A binder for this DUF1566 domain-containing protein from Gammaproteobacteria faced a surface of mixed chemistry. The target's strands displayed aromatic rings beside polar side chains, while its neighbouring loops combined amides, charges and hydrophobic groups. Covering such a surface sheds water from nonpolar atoms, which is favorable, but also from polar atoms, which then need new partners.

The target sequence was: MNTILKLTTGLVSLCFLGNAIANGSCTNENTAIPYSTPSSDFTLHDNGTVTHNTTGLMWMRCSIGQTWEDESCTGDASGFTWQQALAQNGTAYAGYSDWRVPNKNELASILEQRCYNPIINEAIFPDTPANHFWSSSPYADYSNYALGVNVGIGFVFYYYKGNDFHVRLVRARQ

The starting design, a 69-residue minibinder, was: MKIKIIIEKNGKTITLEADNLKDLAKKFEEALKELGMPDEIIQEVENFVSKGRGLESFKLFMEEVVEFL

Predicted structure:
């Protein structure tokens, strides 16, 4: 299946790599948009988890399939059908066993509107694939569909449950 | 600045020419309506533009949407 999108525009080049920004890090950014999930809103833990202070939710920093090491997520994120994603509920990690697939609103809450491709603060969620992630939210109108997020662009929509999407787990504060 | 987008999918070719991002988005919506796309996908074009992310991000969004054709 080939989709061709051509754009004829001028080329703009930039080459500066700076130190980490106090508010976050993007692979690509629109500087006209302020950080919606600035790094100061998170409490980092040294075990591959973070607490998003604004929501009180705790997140895994890596996508399932990656390994947390040296402040990064190494390896490839795994793909799951929606049923396989939900089977990840109850994963044991970092001393907790109540990790779960986020609902669509929770997943959307960690998207970083200043960033794109991926639309996430990479200082908090490094090595995040710019691709689709499952939510636990079913699509009420069609039983073969569930809600997901294209983290490349921040698009929340319904997708066929048989697609292989990534998973990032969350837990509610106890 | 002039923007020209060529979309090729399933043997169909759509050419959009626009003066700016808002104009491009409107023409993309009209093309999607003509192709019979669901209204909820078409509504997402306007929602996406309202976020103010710019042309490069909108190109990625168009790539996502045309997969539903």

All structures and binding outcomes here came from computation, not from experiment. In the starting model, binder helices 2 and 3 lay across target I153, F155 and F157, and the loop between them reached target N30 and Q113. Binder strand 1 and part of helix 3 also met the target's N-terminal segment. A script chose the swaps, all in the binder, and each candidate was compared with the parent sequence, meaning the best design up to that point.

The first candidate, I41K/G54T/V66Q, was predicted to destabilize the complex and was dropped. In the parent sequence, I41 of helix 2 rested on target F157, loop residue G54 grazed target N30, and V66 of helix 3 met target T3. The candidate could not be placed reliably, so its new contacts were unknown. Putting a charge in place of a hydrophobic contact may have been costly, as may losing a flexible loop glycine, but the effects could not be separated.

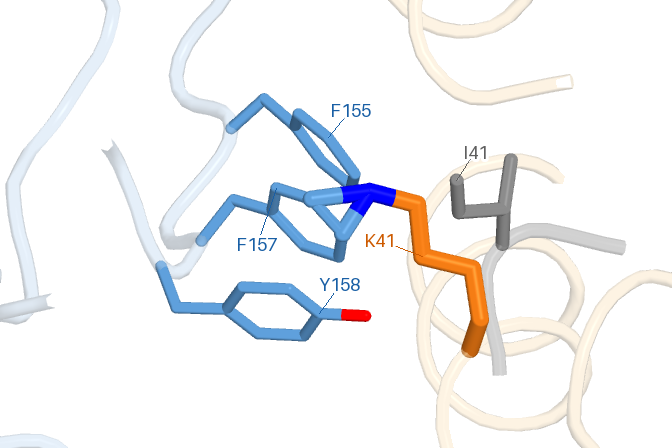
The I41K swap beside target F155, F157 and Y158, with the old side chain in gray, the new one in orange and target residues in blue. Throughout, dashed lines are the polar contacts of just the one model drawn; the discussion ignores those that don't recur across predictions.

E63K, a charge reversal in helix 3, left the predicted stability essentially unchanged. E63 had leaned on target L5, whereas the lysine found no lasting partner. The binder shifted, bringing its P38 against target Y142 and moving its E40 away from target Y158 toward the like charge of target D141. The L5 contact therefore seemed dispensable, or was offset in the new pose. The parent sequence was retained.

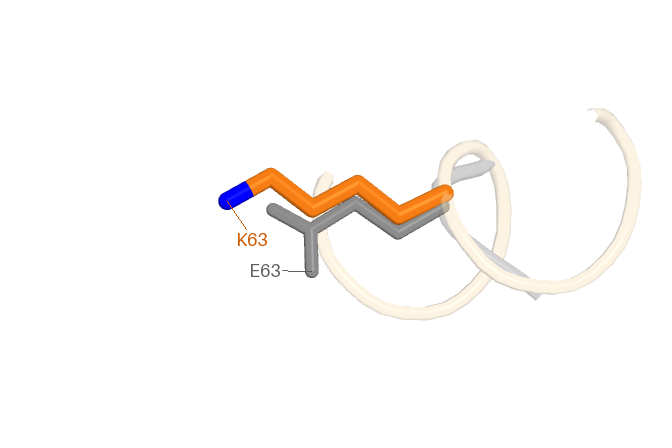
The E63K swap, with the old binder laid onto the new pose and no target residue near enough to be drawn.

In helix 2, E44Q was predicted to stabilize the complex. The glutamate had lain against target F155 and F157; the glutamine kept the F155 contact and formed a hydrogen bond to the backbone of target V156. The two side chains are similar in size, but an amide can donate a hydrogen bond and carries no charge to bury beside aromatic rings, which plausibly explained the gain. Nearby, binder I41 now reached target F155, although binder E40 let go of target Y158. E44Q entered the parent sequence.

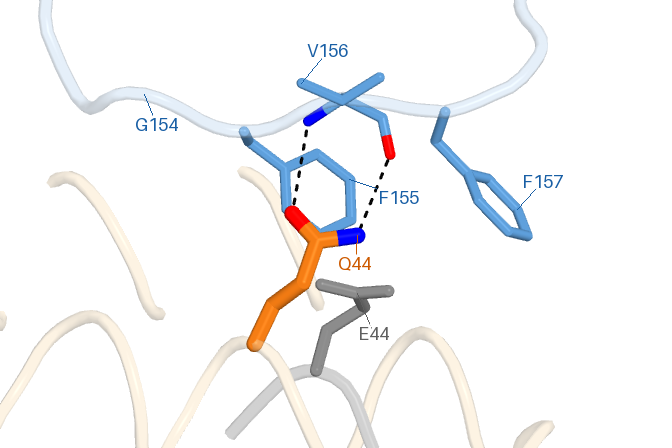
The E44Q swap with target G154, F155, V156 and F157.

R53H/S57Y/F61V was also predicted to stabilize the complex, and all three swaps were carried forward. In the binder loop, R53 had touched target Y116 and I119, whereas H53 nestled among target N30, R114 and Y116 and hydrogen-bonded to the backbone of target Q113. In helix 3, the small S57 had scarcely reached target Y116 and I153. Y57 lay against both and added a hydrogen bond to the I153 backbone, a natural use of a ring tipped with a hydroxyl. V61 kept the contact that F61 had made with target I153 but gave up target F155, which binder F48 picked up, along with target G154, as the pose shifted. The swaps may have worked together by redistributing bulk, and none could be credited alone.

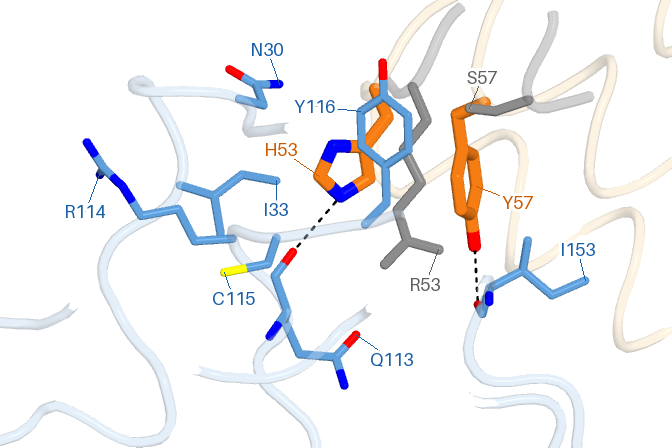
The R53H and S57Y swaps among target N30, I33, Q113, R114, C115, Y116 and I153.

For F48P/E56Y/Y57E, the prediction was a strongly destabilized complex, and the candidate was discarded. F48 in helix 2 had covered target G154 and F155. In helix 3, E56 had hydrogen-bonded to target Y116, and Y57 had bridged target Y116 and I153. No dependable bound arrangement emerged after the swaps. Proline tends to break a helix, and glutamate offers little in place of a tyrosine ring, so both the fold and the contact surface may have suffered.

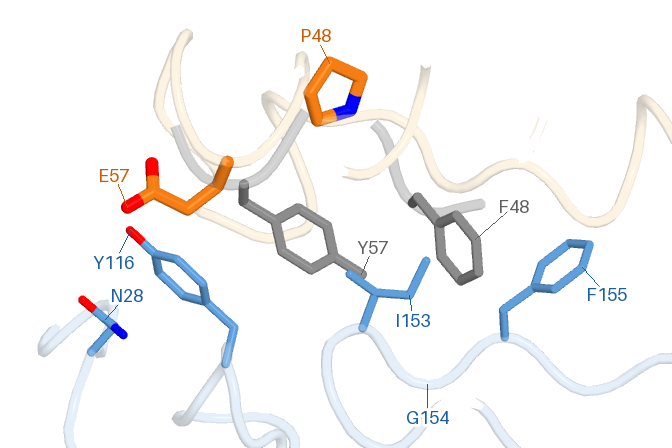
The Y57E and F48P swaps laid onto the earlier design's pose, with target N28, Y116, I153, G154 and F155.

The single swap I41M in helix 2 was predicted to stabilize the complex. Isoleucine had reached only target F157 in the parent sequence, while methionine spanned target F155 and F157. Binder P38 also settled against target F157. Methionine is longer, unbranched and more flexible, which probably let it follow the surface of the neighbouring rings while keeping the position nonpolar. This candidate became the parent sequence.

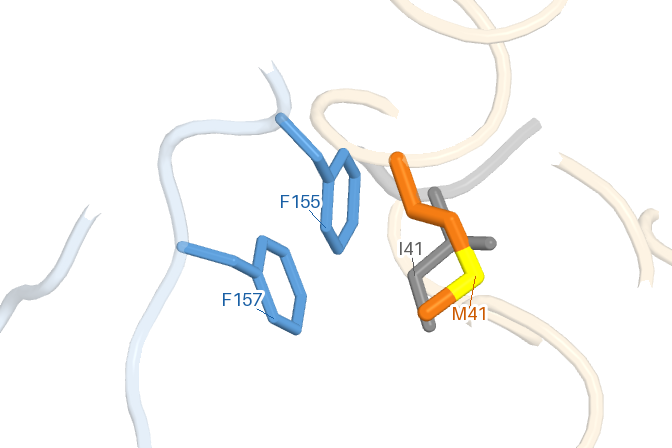
The I41M swap next to target F155 and F157.

Shortening an acidic side chain in helix 2, E40D, was predicted to destabilize the complex. E40 had rested on target F157, which the aspartate only brushed, and binder F68 lost its contact with target F155. Because the charge was unchanged, the result suggested that glutamate's extra methylene supplied useful reach toward the ring. The glutamate stayed.

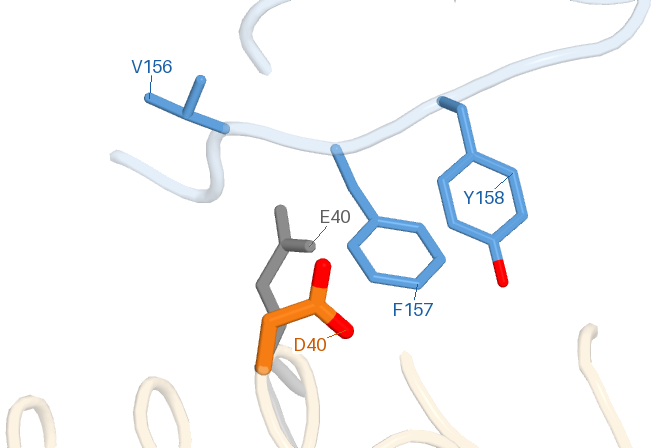
The E40D swap with target V156, F157 and Y158.

M1E/L35Y/K51R was predicted to stabilize the complex and was adopted as the parent sequence. Neither the binder's N-terminal position 1 nor position 35 in helix 1 held a persistent target contact, before or after. At the end of helix 2, K51 had hydrogen-bonded to target Q113, whereas R51 only skimmed target N30, I33 and Q113. The contacts did not explain the improvement, and it could not be assigned to any one swap.

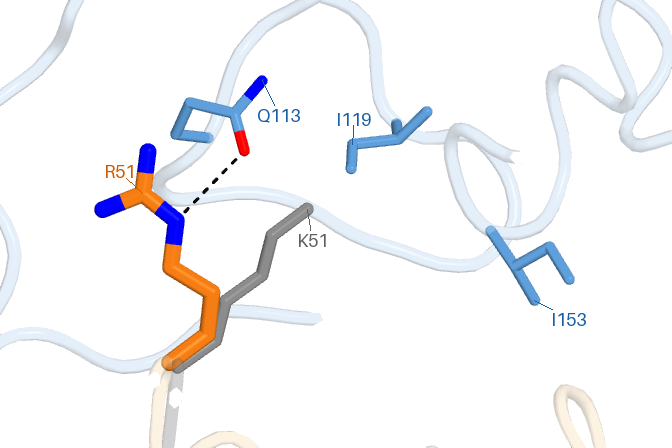
The K51R swap near target Q113, I119 and I153.

Three swaps in helix 3, E56K/L60V/E64Y, were predicted to destabilize the complex severely. E64 had hydrogen-bonded to target H132, N150 and Y159 while lying against target I153 and F155. Tyrosine gave up that network and bonded instead to target N117 and the backbone of target A130. The shorter V60 kept target Y116 and N117 but no longer reached target I153, and K56 exchanged a marginal contact with target Y116 for a hydrogen bond to target N28. Binder H53 and Y57 also lost their bonds to the target backbone. The new hydrogen bonds apparently did not repay what was lost, and the candidate was set aside.

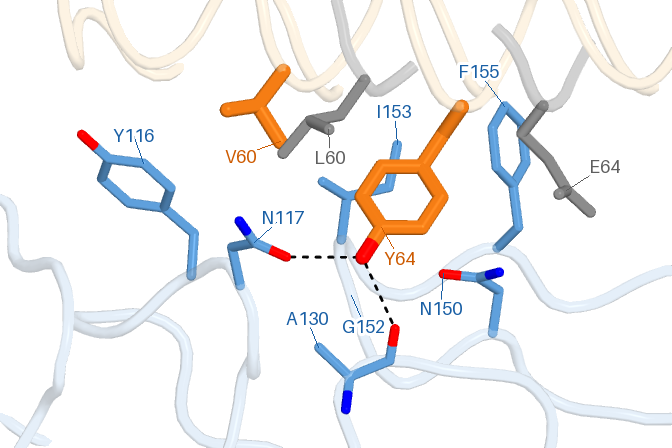
The E64Y and L60V swaps with target Y116, N117, A130, N150, G152, I153 and F155.

With E40I in helix 2, the complex was predicted to be destabilized, so the parent sequence stood. Although more hydrophobic than glutamate, isoleucine made only glancing contact with target F157, and a new contact between binder H53 and target C115 did not compensate. Like aspartate, this side chain may have lacked the reach to lie along the ring.

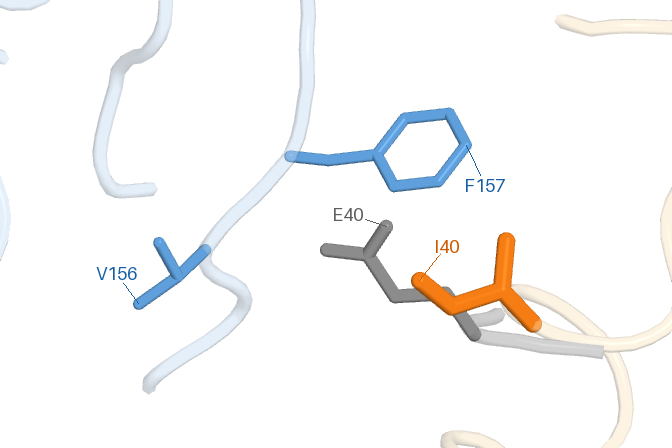
The E40I swap beside target V156 and F157.

The candidate P38Y/F48L/E64P was predicted to destabilize the complex greatly and was not kept. In the parent sequence, P38 in the loop before helix 2 touched target F157, F48 covered target G154 and F155, and E64 bonded to target H132, N150 and Y159. The candidate's position on the target remained unresolved. Proline could not supply the hydrogen bonds of E64 and would be expected to distort helix 3, although the other two swaps also altered interface residues and may have contributed.

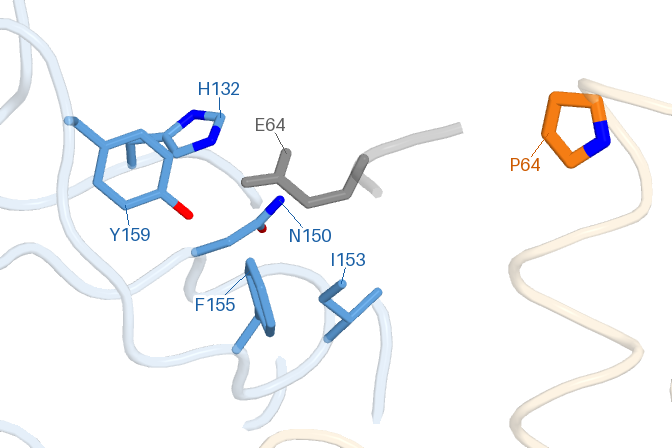
The E64P swap laid onto the earlier design's pose, with target H132, N150, I153, F155 and Y159.

A large destabilization was predicted for Q44L/R51Q/G52L, spanning helix 2 and the following loop. Leucine could not reproduce the side-chain hydrogen bond from Q44 to the backbone of target V156, and it lay against target F157 and Y158 instead of F155. L52 lost the backbone hydrogen bond that G52 had made to target N30, while Q51 stayed peripheral, as R51 had been. The binder shifted, separating its M41 from target F155 and its H53 from target N30, and bringing its E40 near the negative charge of target D141. The lost polar contacts may have helped hold the binder in register. None of these swaps was retained.

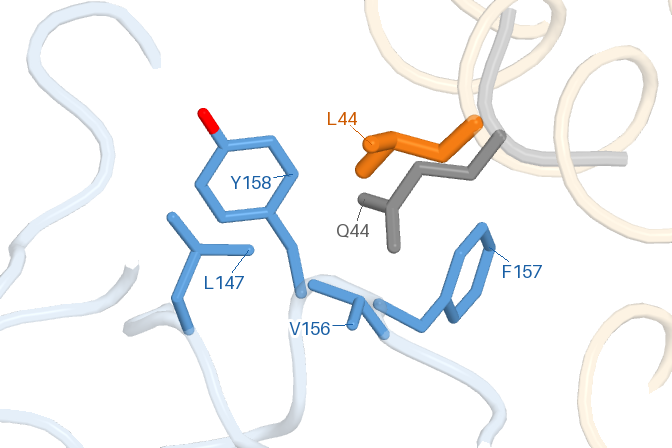
The Q44L swap, with the old binder laid onto the new pose, near target L147, V156, F157 and Y158.

E40L, in helix 2, was predicted to destabilize the complex strongly and was rejected. Leucine contacted target F157 just as glutamate had, so touching that ring was evidently not enough. Elsewhere, binder V45 and V61 gained contact with target F155, while binder F68 lost it and binder E64 no longer rested against target H132. These changes hinted at a rearrangement across the interface, but they did not clearly account for so large a penalty.

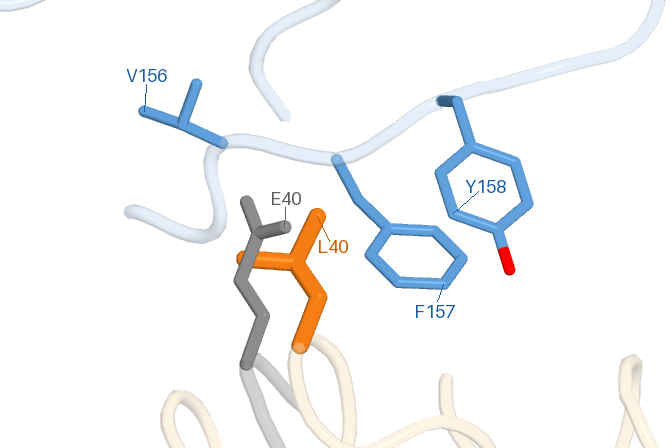
The E40L swap with target V156, F157 and Y158.

Combining H53Y/E56R/E64K was predicted to destabilize the complex by a wide margin, leaving the parent sequence in place. H53 in the binder loop had fitted among target N30, R114 and Y116. In helix 3, E56 had only grazed target Y116, and E64 had held its network with target H132, N150 and Y159. The modelling yielded no trustworthy pose for comparison. Lysine cannot accept hydrogen bonds as a carboxylate does, making E64K a plausible contributor, but the larger ring at 53 and the added positive charge at 56 could not be excluded.

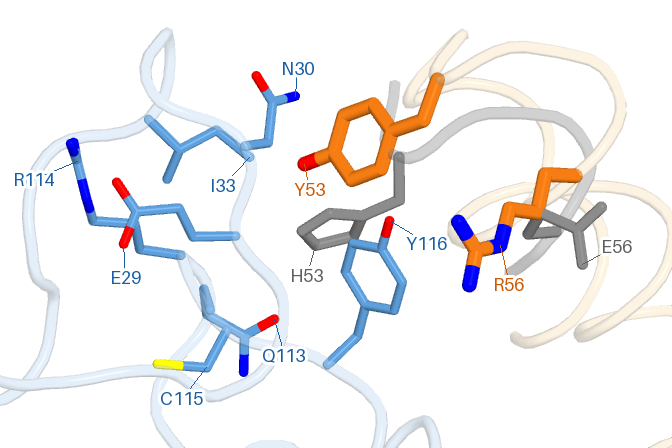
The H53Y and E56R swaps among target E29, N30, I33, Q113, R114, C115 and Y116.

V61Y in helix 3 was predicted to destabilize the complex sharply, and valine was kept. V61 had sat against target I153, whereas the tyrosine candidate could not be positioned with confidence. The starting design had accommodated phenylalanine here, so an aromatic ring was not inherently excluded. More likely, the space had narrowed once binder Y57 and F48 took up their places, or the added hydroxyl was poorly suited to a nonpolar contact.

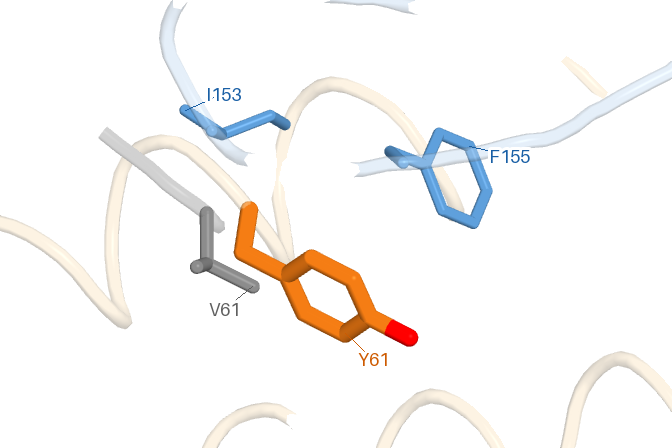
The V61Y swap beside target I153 and F155.

The best design overall carried M1E/L35Y/I41M/E44Q/K51R/R53H/S57Y/F61V. It was predicted to form a far more stable complex than the starting design, and its interface was modelled with confidence.

Its sequence was: EKIKIIIEKNGKTITLEADNLKDLAKKFEEALKEYGMPDEMIQQVENFVSRGHGLEYFKLVMEEVVEFL

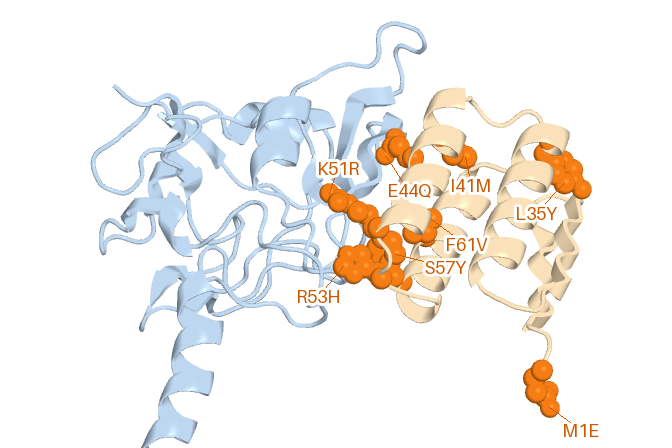
The whole final complex, with the target in pale blue, the binder in pale orange and side chains that differ from the start as orange spheres.

Taken together, the predictions favored nonpolar cover over target I153, F155 and F157, bordered by well-placed hydrogen bonds. On the binder, that cover came from a flexible methionine at 41, aromatic rings at 48 and 68, proline at 38, and aliphatic residues at 60 and 61. A neutral amide at 44 suited the backbone of target V156, and this glutamine and M41 were the only gains isolated by single swaps. Toward the target loops, the favored design used G52 to bond with target N30, H53 to bond with the backbone of target Q113, and Y57 to bridge target Y116 and I153. A carboxylate at binder position 64 served target H132, N150 and Y159; every candidate that replaced it fared far worse, though always alongside other swaps.

The predictions also favored glutamate at binder position 40 over aspartate, isoleucine or leucine, suggesting that length and polarity both mattered there. They argued against tyrosine at 61 and, on the less direct evidence of combined swaps, against prolines within the contacting helices, charges at 41 or 57, and hydrophobic replacements that removed the hydrogen bonds at 44 and 52.